User: The target is a helix-turn-helix domain-containing protein, possibly just one domain of it, and the binder is a nanobody.

Target sequence: MNKIDALLDILRKIYEILRYLQLQQSAGAVSADAPQMTRQEVKEYLQISESTYKRKVKQGVLTPIKMPGGDRFYRYQLEDELKESVRRGRI

Starting nanobody: QLQLVESGGGLVQAGGSLRLSCTASGSTLAAGWFRQGPGKEREFVASIIVRSGETYYVDSVKGRFTISRDNAKNTLYLQMNSLKSEDTAVYYCAALKGLDGEIYDHWGKGTRVTVSS

Here is the predicted structure of the unmutated complex.
């Protein structure tokens, strides 16, 4: 491998490392959310009544996570329920 | 009461294009288009989840139809390209205001699309 090819290979590897670190920084900035949504926020997000909320929890469709200060939900749990409801509506 | 008003239907030749509109009187979680052809049951065409913008299509319209929404105007669109005679139907706008009912619970009166050969 001549000197120019070796230098280009090193520069390519440095670029790959910098790009990797940039992606890690972006990934770190978009880390997995802690469960943040309260019972009231769930009802507002899905536009459901208290009785519907209780039914969905009893059926296991909504699964609260026990947290200090009360039960919480991940946002993806609500997004998944909405997607499933839209899918059911296609029939 | 949520009100849905469709417009944009008409007569168009095969291979042509048409754009349907549906204006909602309030906010929705999801909205979509259904159609009923002569002698057929109502069938799903396309839907959109308002908050995420995620879209869904029946296979027969993929690549030809595009659903979109103007959130500022509460208006749902269906751009229909490369129309075929089998697309002839009454097209209904439908909306999901909430998940108490778990299905589309609000419907427009429909707009007729006729695709001639």

Where do they meet?

Expert: At two mostly helical stretches of the target, Glu44 to Lys56 and Glu81 to Arg90. All structures and binding effects here are predicted rather than measured. Numbering is sequential along each chain, not by an antibody scheme, and every change is in the nanobody.

User: What does Gly98Tyr do?

Expert: It is expected to hurt. Gly98, in the CDR3 loop, grazes target Leu46 and Gln47, and with tyrosine there is no reliable binding pose. The ring may not fit, or the loop may need glycine's flexibility. The start remains the incumbent, the best design so far.

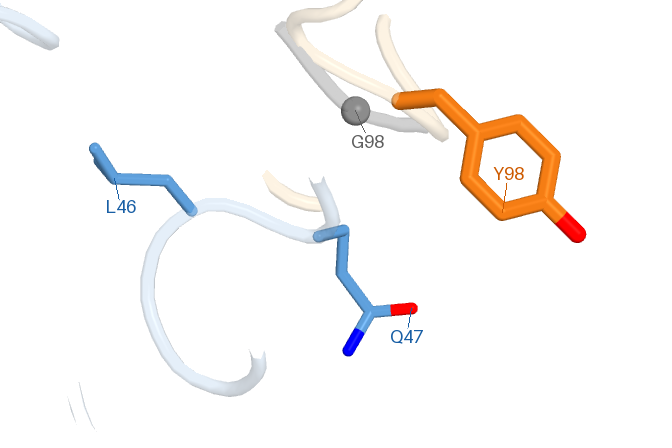
Gly98Tyr beside target Leu46 and Gln47, with the old residue gray, the new one orange and the target's residues blue. In every panel, a dashed line is a polar contact in that particular model; some don't hold up in repeat predictions, and the text doesn't count them.

User: And Arg51Ala with Asp100Gly?

Expert: That mutant is a far poorer predicted binder, with no dependable placement. Arg51 rests against target Tyr45 and hydrogen-bonds to its backbone, while Asp100 touches target Ile48 and hydrogen-bonds to Ser49 and Thr52. Losing either side chain could be responsible.

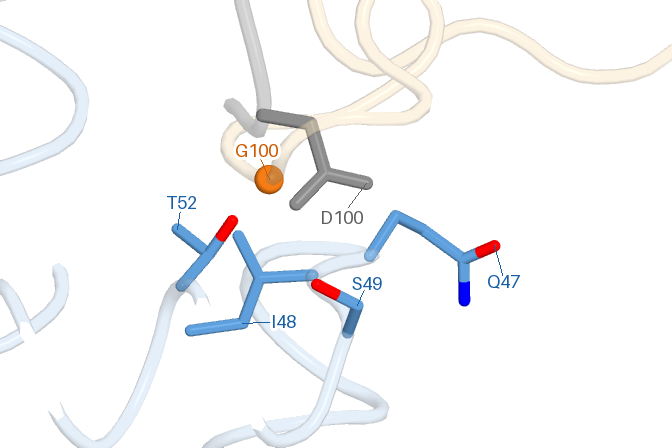
Asp100Gly laid onto the earlier pose, with target Gln47, Ile48, Ser49 and Thr52.

User: How about Ile49Thr?

Expert: It is a comparable predicted binder, so the incumbent stays. Ile49, in CDR2, contacts target Leu82, Lys83 and Val86; the smaller threonine keeps only Val86. Shifts elsewhere may balance out: the nanobody gains contacts with target Val86, Arg87 and Ile91 while losing others with Ser85 and Arg90.

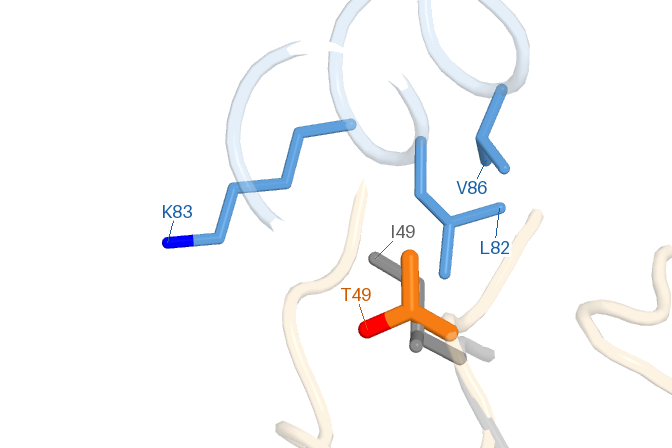
Ile49Thr with target Leu82, Lys83 and Val86.

User: What happens with Ile103Gly?

Expert: It is expected to help, and this mutant becomes the incumbent. The CDR3 isoleucine has no consistent target contact, and glycine only brushes target Gly89. The contacts explain little; perhaps the loop settles more easily.

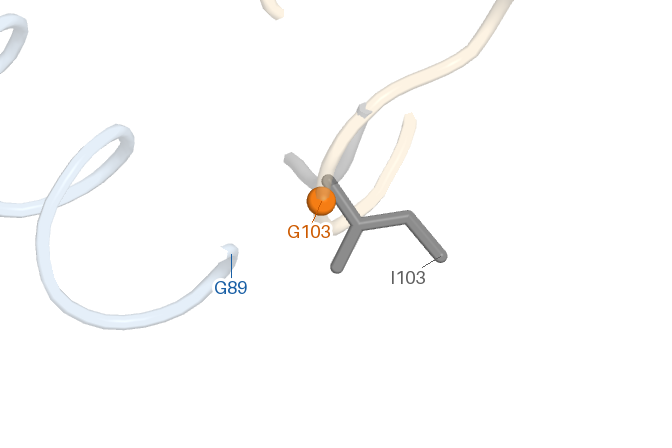
Ile103Gly near target Gly89.

User: Glu54Arg together with Gly98Ala?

Expert: The pair is expected to hurt badly, and the pose becomes uncertain. Arginine replaces Glu54's salt bridge to target Lys83 with a like charge, while alanine adds bulk near target Leu46 and Gln47. Repulsion, crowding or both could be at work.

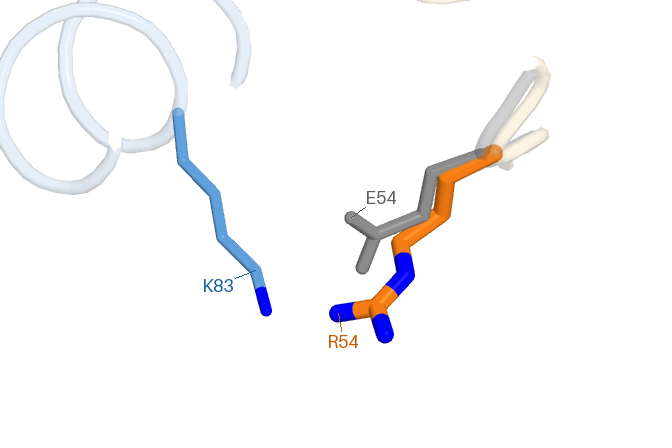
Glu54Arg laid onto the earlier pose, with target Lys83.

User: What about Ile49Trp?

Expert: This is expected to be a much weaker binder. The incumbent's isoleucine lies against target Lys83 and Val86, but the mutant has no convincing pose. Since threonine is tolerated, tryptophan is probably too large.

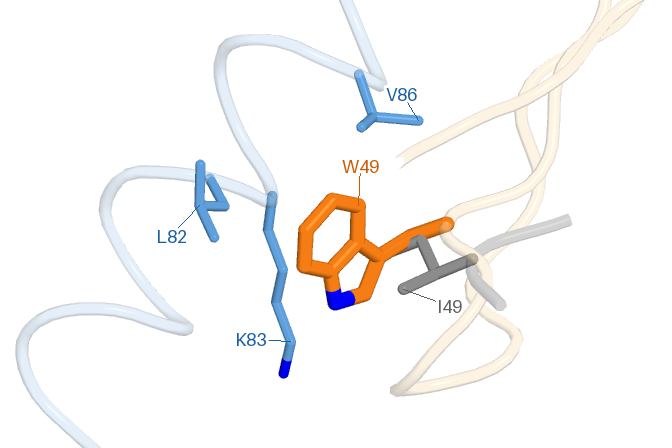
Ile49Trp with target Leu82, Lys83 and Val86.

User: How does Leu96Gly fare?

Expert: It is a far poorer predicted binder, without a reliable pose. Leu96 only skims target Leu82, Ser85 and Val86, so lost contacts hardly account for that. It may fill space or brace CDR3.

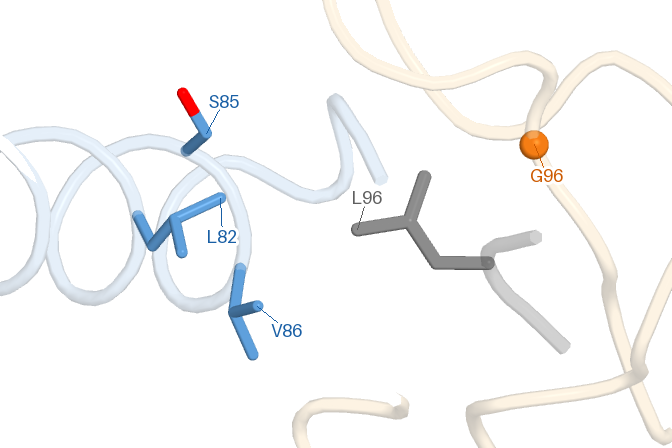
Leu96Gly with target Leu82, Ser85 and Val86.

User: And Tyr56Lys?

Expert: This mutant is expected to be a stronger binder and takes over as incumbent. Tyr56, just past CDR2, contacts target Val86 and Arg90; lysine keeps only Arg90. Less packing and a positive charge beside arginine do not explain the gain.

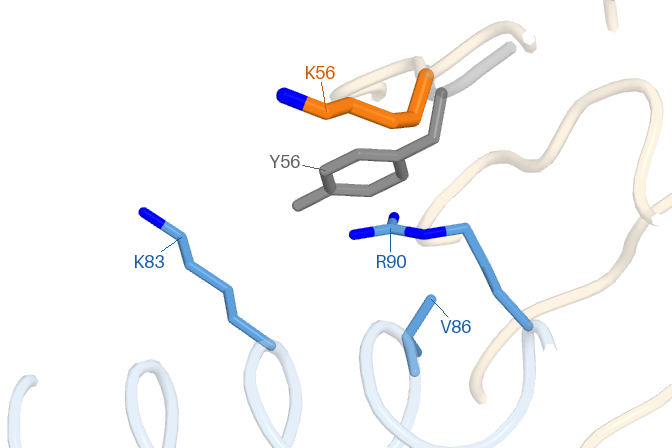
Tyr56Lys with target Lys83, Val86 and Arg90.

User: What does Asp100Gly do alone?

Expert: It is expected to hurt greatly, leaving no trustworthy pose. The incumbent's Asp100 touches target Ile48 and hydrogen-bonds to Ser49, Thr52 and, through its own backbone, Arg55. Glycine removes the carboxylate, probably an anchor for CDR3. Whether Arg51Ala also contributes to the earlier pair's result remains unknown.

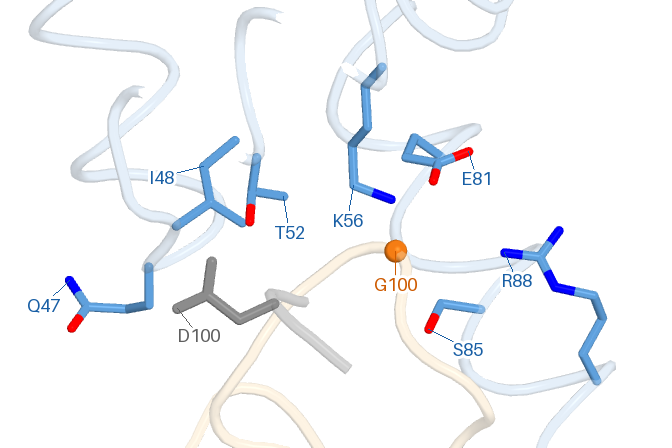
Asp100Gly laid onto the earlier pose, with target residues including Gln47, Ile48, Thr52 and Lys56.

User: And Asp100Ser?

Expert: It too is a much poorer predicted binder with an uncertain pose. Serine can hydrogen-bond, but it is shorter and uncharged, and probably cannot engage target Ser49 and Thr52 as aspartate does.

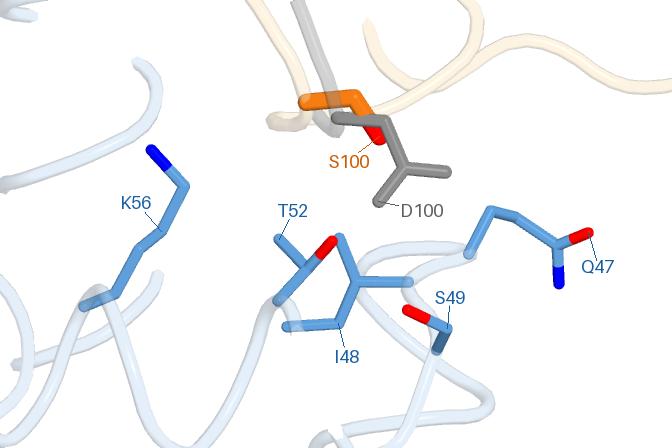
Asp100Ser with target Gln47, Ile48, Ser49, Thr52 and Lys56.

User: What comes of Leu96His?

Expert: It is expected to be a weaker binder. Histidine retains light contact with target Ser85 and Val86 but loses Leu82, and nanobody Leu99 trades packing against target Glu81 for Leu46. Glycine's larger penalty suggests that bulk matters here, preferably nonpolar bulk.

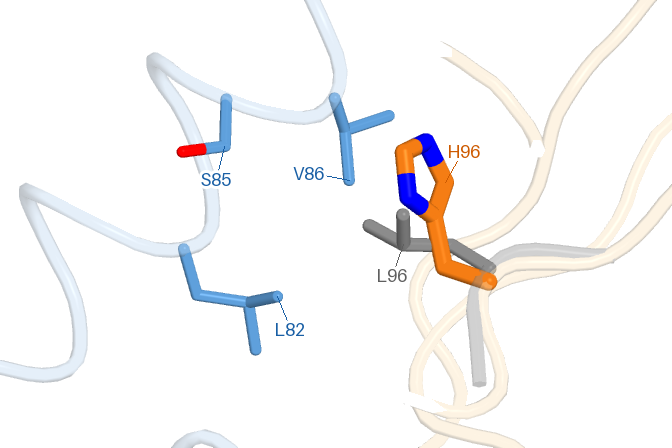
Leu96His with target Leu82, Ser85 and Val86.

User: How about Tyr104Leu?

Expert: That change is expected to hurt severely. Tyr104, in CDR3, lies on target Gly89, and the leucine mutant cannot be placed with confidence. Glycine leaves backbone exposed, which a flat ring may cover better than a branched side chain.

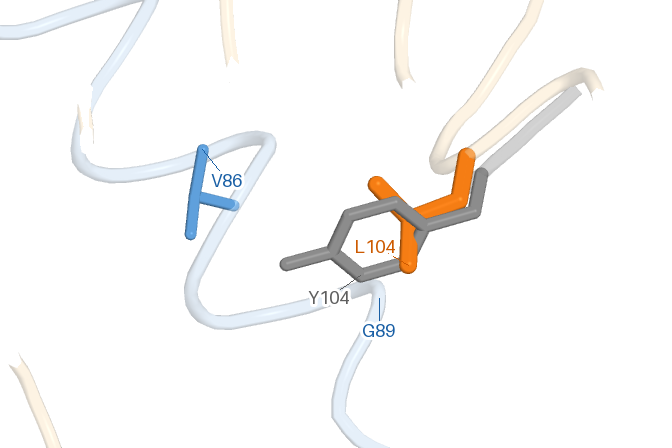
Tyr104Leu laid onto the earlier pose, with target Val86 and Gly89.

User: Lys97Arg plus Tyr104Phe?

Expert: Together they give a better predicted binder, the new incumbent. Arginine brushes target Gln47 as lysine does, and phenylalanine still covers Gly89. Nanobody Leu96 now sits more firmly against target Ser85 and Val86, while Asp100 loses its backbone hydrogen bond to target Arg55. The closer packing may explain the gain, but neither change can be credited alone.

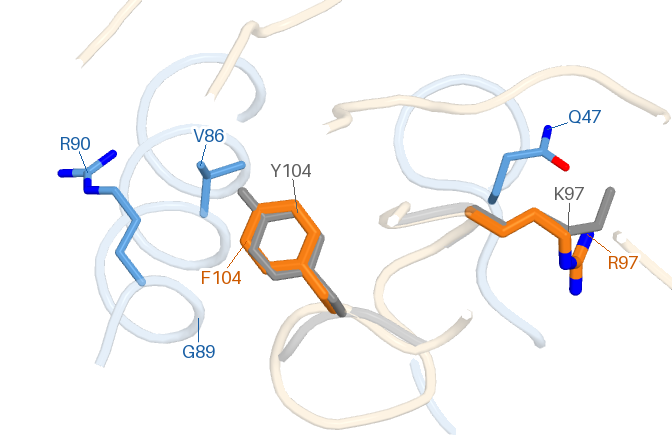
Lys97Arg and Tyr104Phe with target Gln47, Val86, Gly89 and Arg90.

User: What does Ala30Thr do?

Expert: It is expected to be a far weaker binder. Ala30, in CDR1, just reaches target Val86. Threonine presses against it, but nanobody Leu96 loses its packing with target Ser85 and Val86. The new contact seems to displace more useful ones.

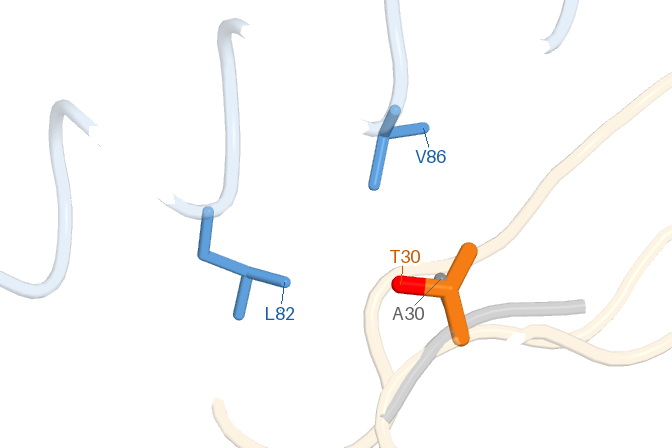
Ala30Thr with target Leu82 and Val86.

User: And Leu29Phe?

Expert: The result is a much poorer predicted binder, lacking a credible pose. Leu29 nestles among target Leu46, Gln47 and Leu82, bridging both stretches of the site. A larger, rigid ring probably fits that space badly.

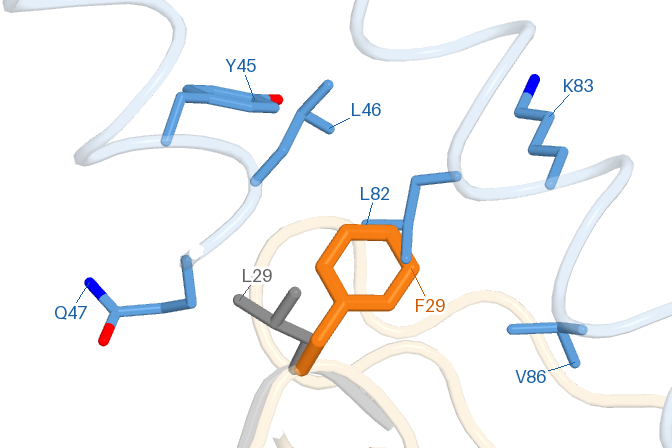
Leu29Phe laid onto the earlier pose, with target residues including Leu46, Gln47 and Leu82.

User: What about Ser47Trp with Phe104His?

Expert: They are expected to hurt a great deal, and no clear pose emerges. Nanobody Ser47 lightly touches target Val86 and Arg90, where tryptophan may clash, and histidine offers target Gly89 a smaller, more polar ring. Their effects cannot be separated.

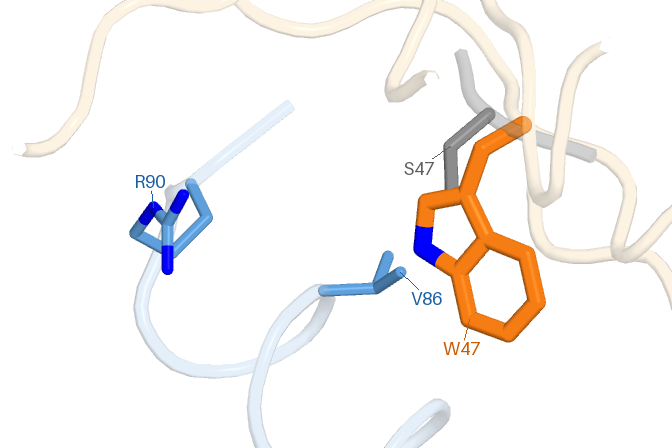
Ser47Trp with target Val86 and Arg90.

User: Ile49Leu with Phe104Met?

Expert: This mutant is expected to be a much weaker binder, and its placement is unreliable. Leucine alters the branching beside target Lys83, and methionine removes the ring over Gly89. The latter echoes Tyr104Leu, although either change could be responsible.

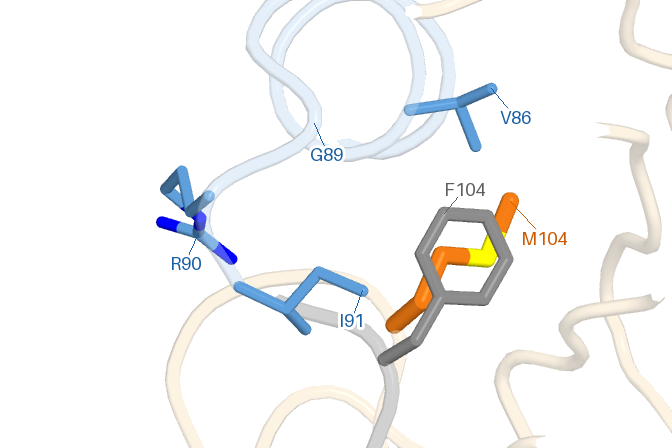
Phe104Met with target Val86, Gly89, Arg90 and Ile91.

User: Which design ranks best overall?

Expert: The incumbent carrying Tyr56Lys, Lys97Arg, Ile103Gly and Tyr104Phe. It is a far better predicted binder than the start, with an interface modelled at moderate confidence.

Its sequence: QLQLVESGGGLVQAGGSLRLSCTASGSTLAAGWFRQGPGKEREFVASIIVRSGETKYVDSVKGRFTISRDNAKNTLYLQMNSLKSEDTAVYYCAALRGLDGEGFDHWGKGTRVTVSS

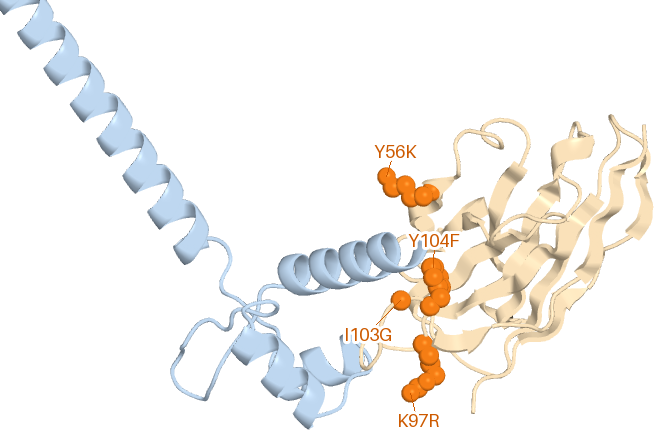
The final complex, target pale blue and nanobody pale orange, with side chains that differ from the start as orange spheres.

User: What does this target want from a binder?

Expert: The predictions favor aspartate at nanobody position 100 for hydrogen bonds to target Ser49 and Thr52, and phenylalanine or tyrosine at 104 over target Gly89. They also favor leucine at 29, between target Leu46 and Leu82, and at 96, against target Ser85 and Val86.

The modelled interface also pairs nanobody Arg51 with target Tyr45, Glu54 with target Lys83, and Leu99's backbone with that of target Leu46, though no mutant isolates their contributions. Elsewhere in the nanobody, Gly103 and Lys56 are favored for unclear reasons, Arg97 is supported only alongside Phe104, and position 49 accepts isoleucine or threonine.

The predictions argue against extra bulk at nanobody positions 29, 30, 49 and 98, glycine or histidine at 96, shortening Asp100, and removing the ring at 104.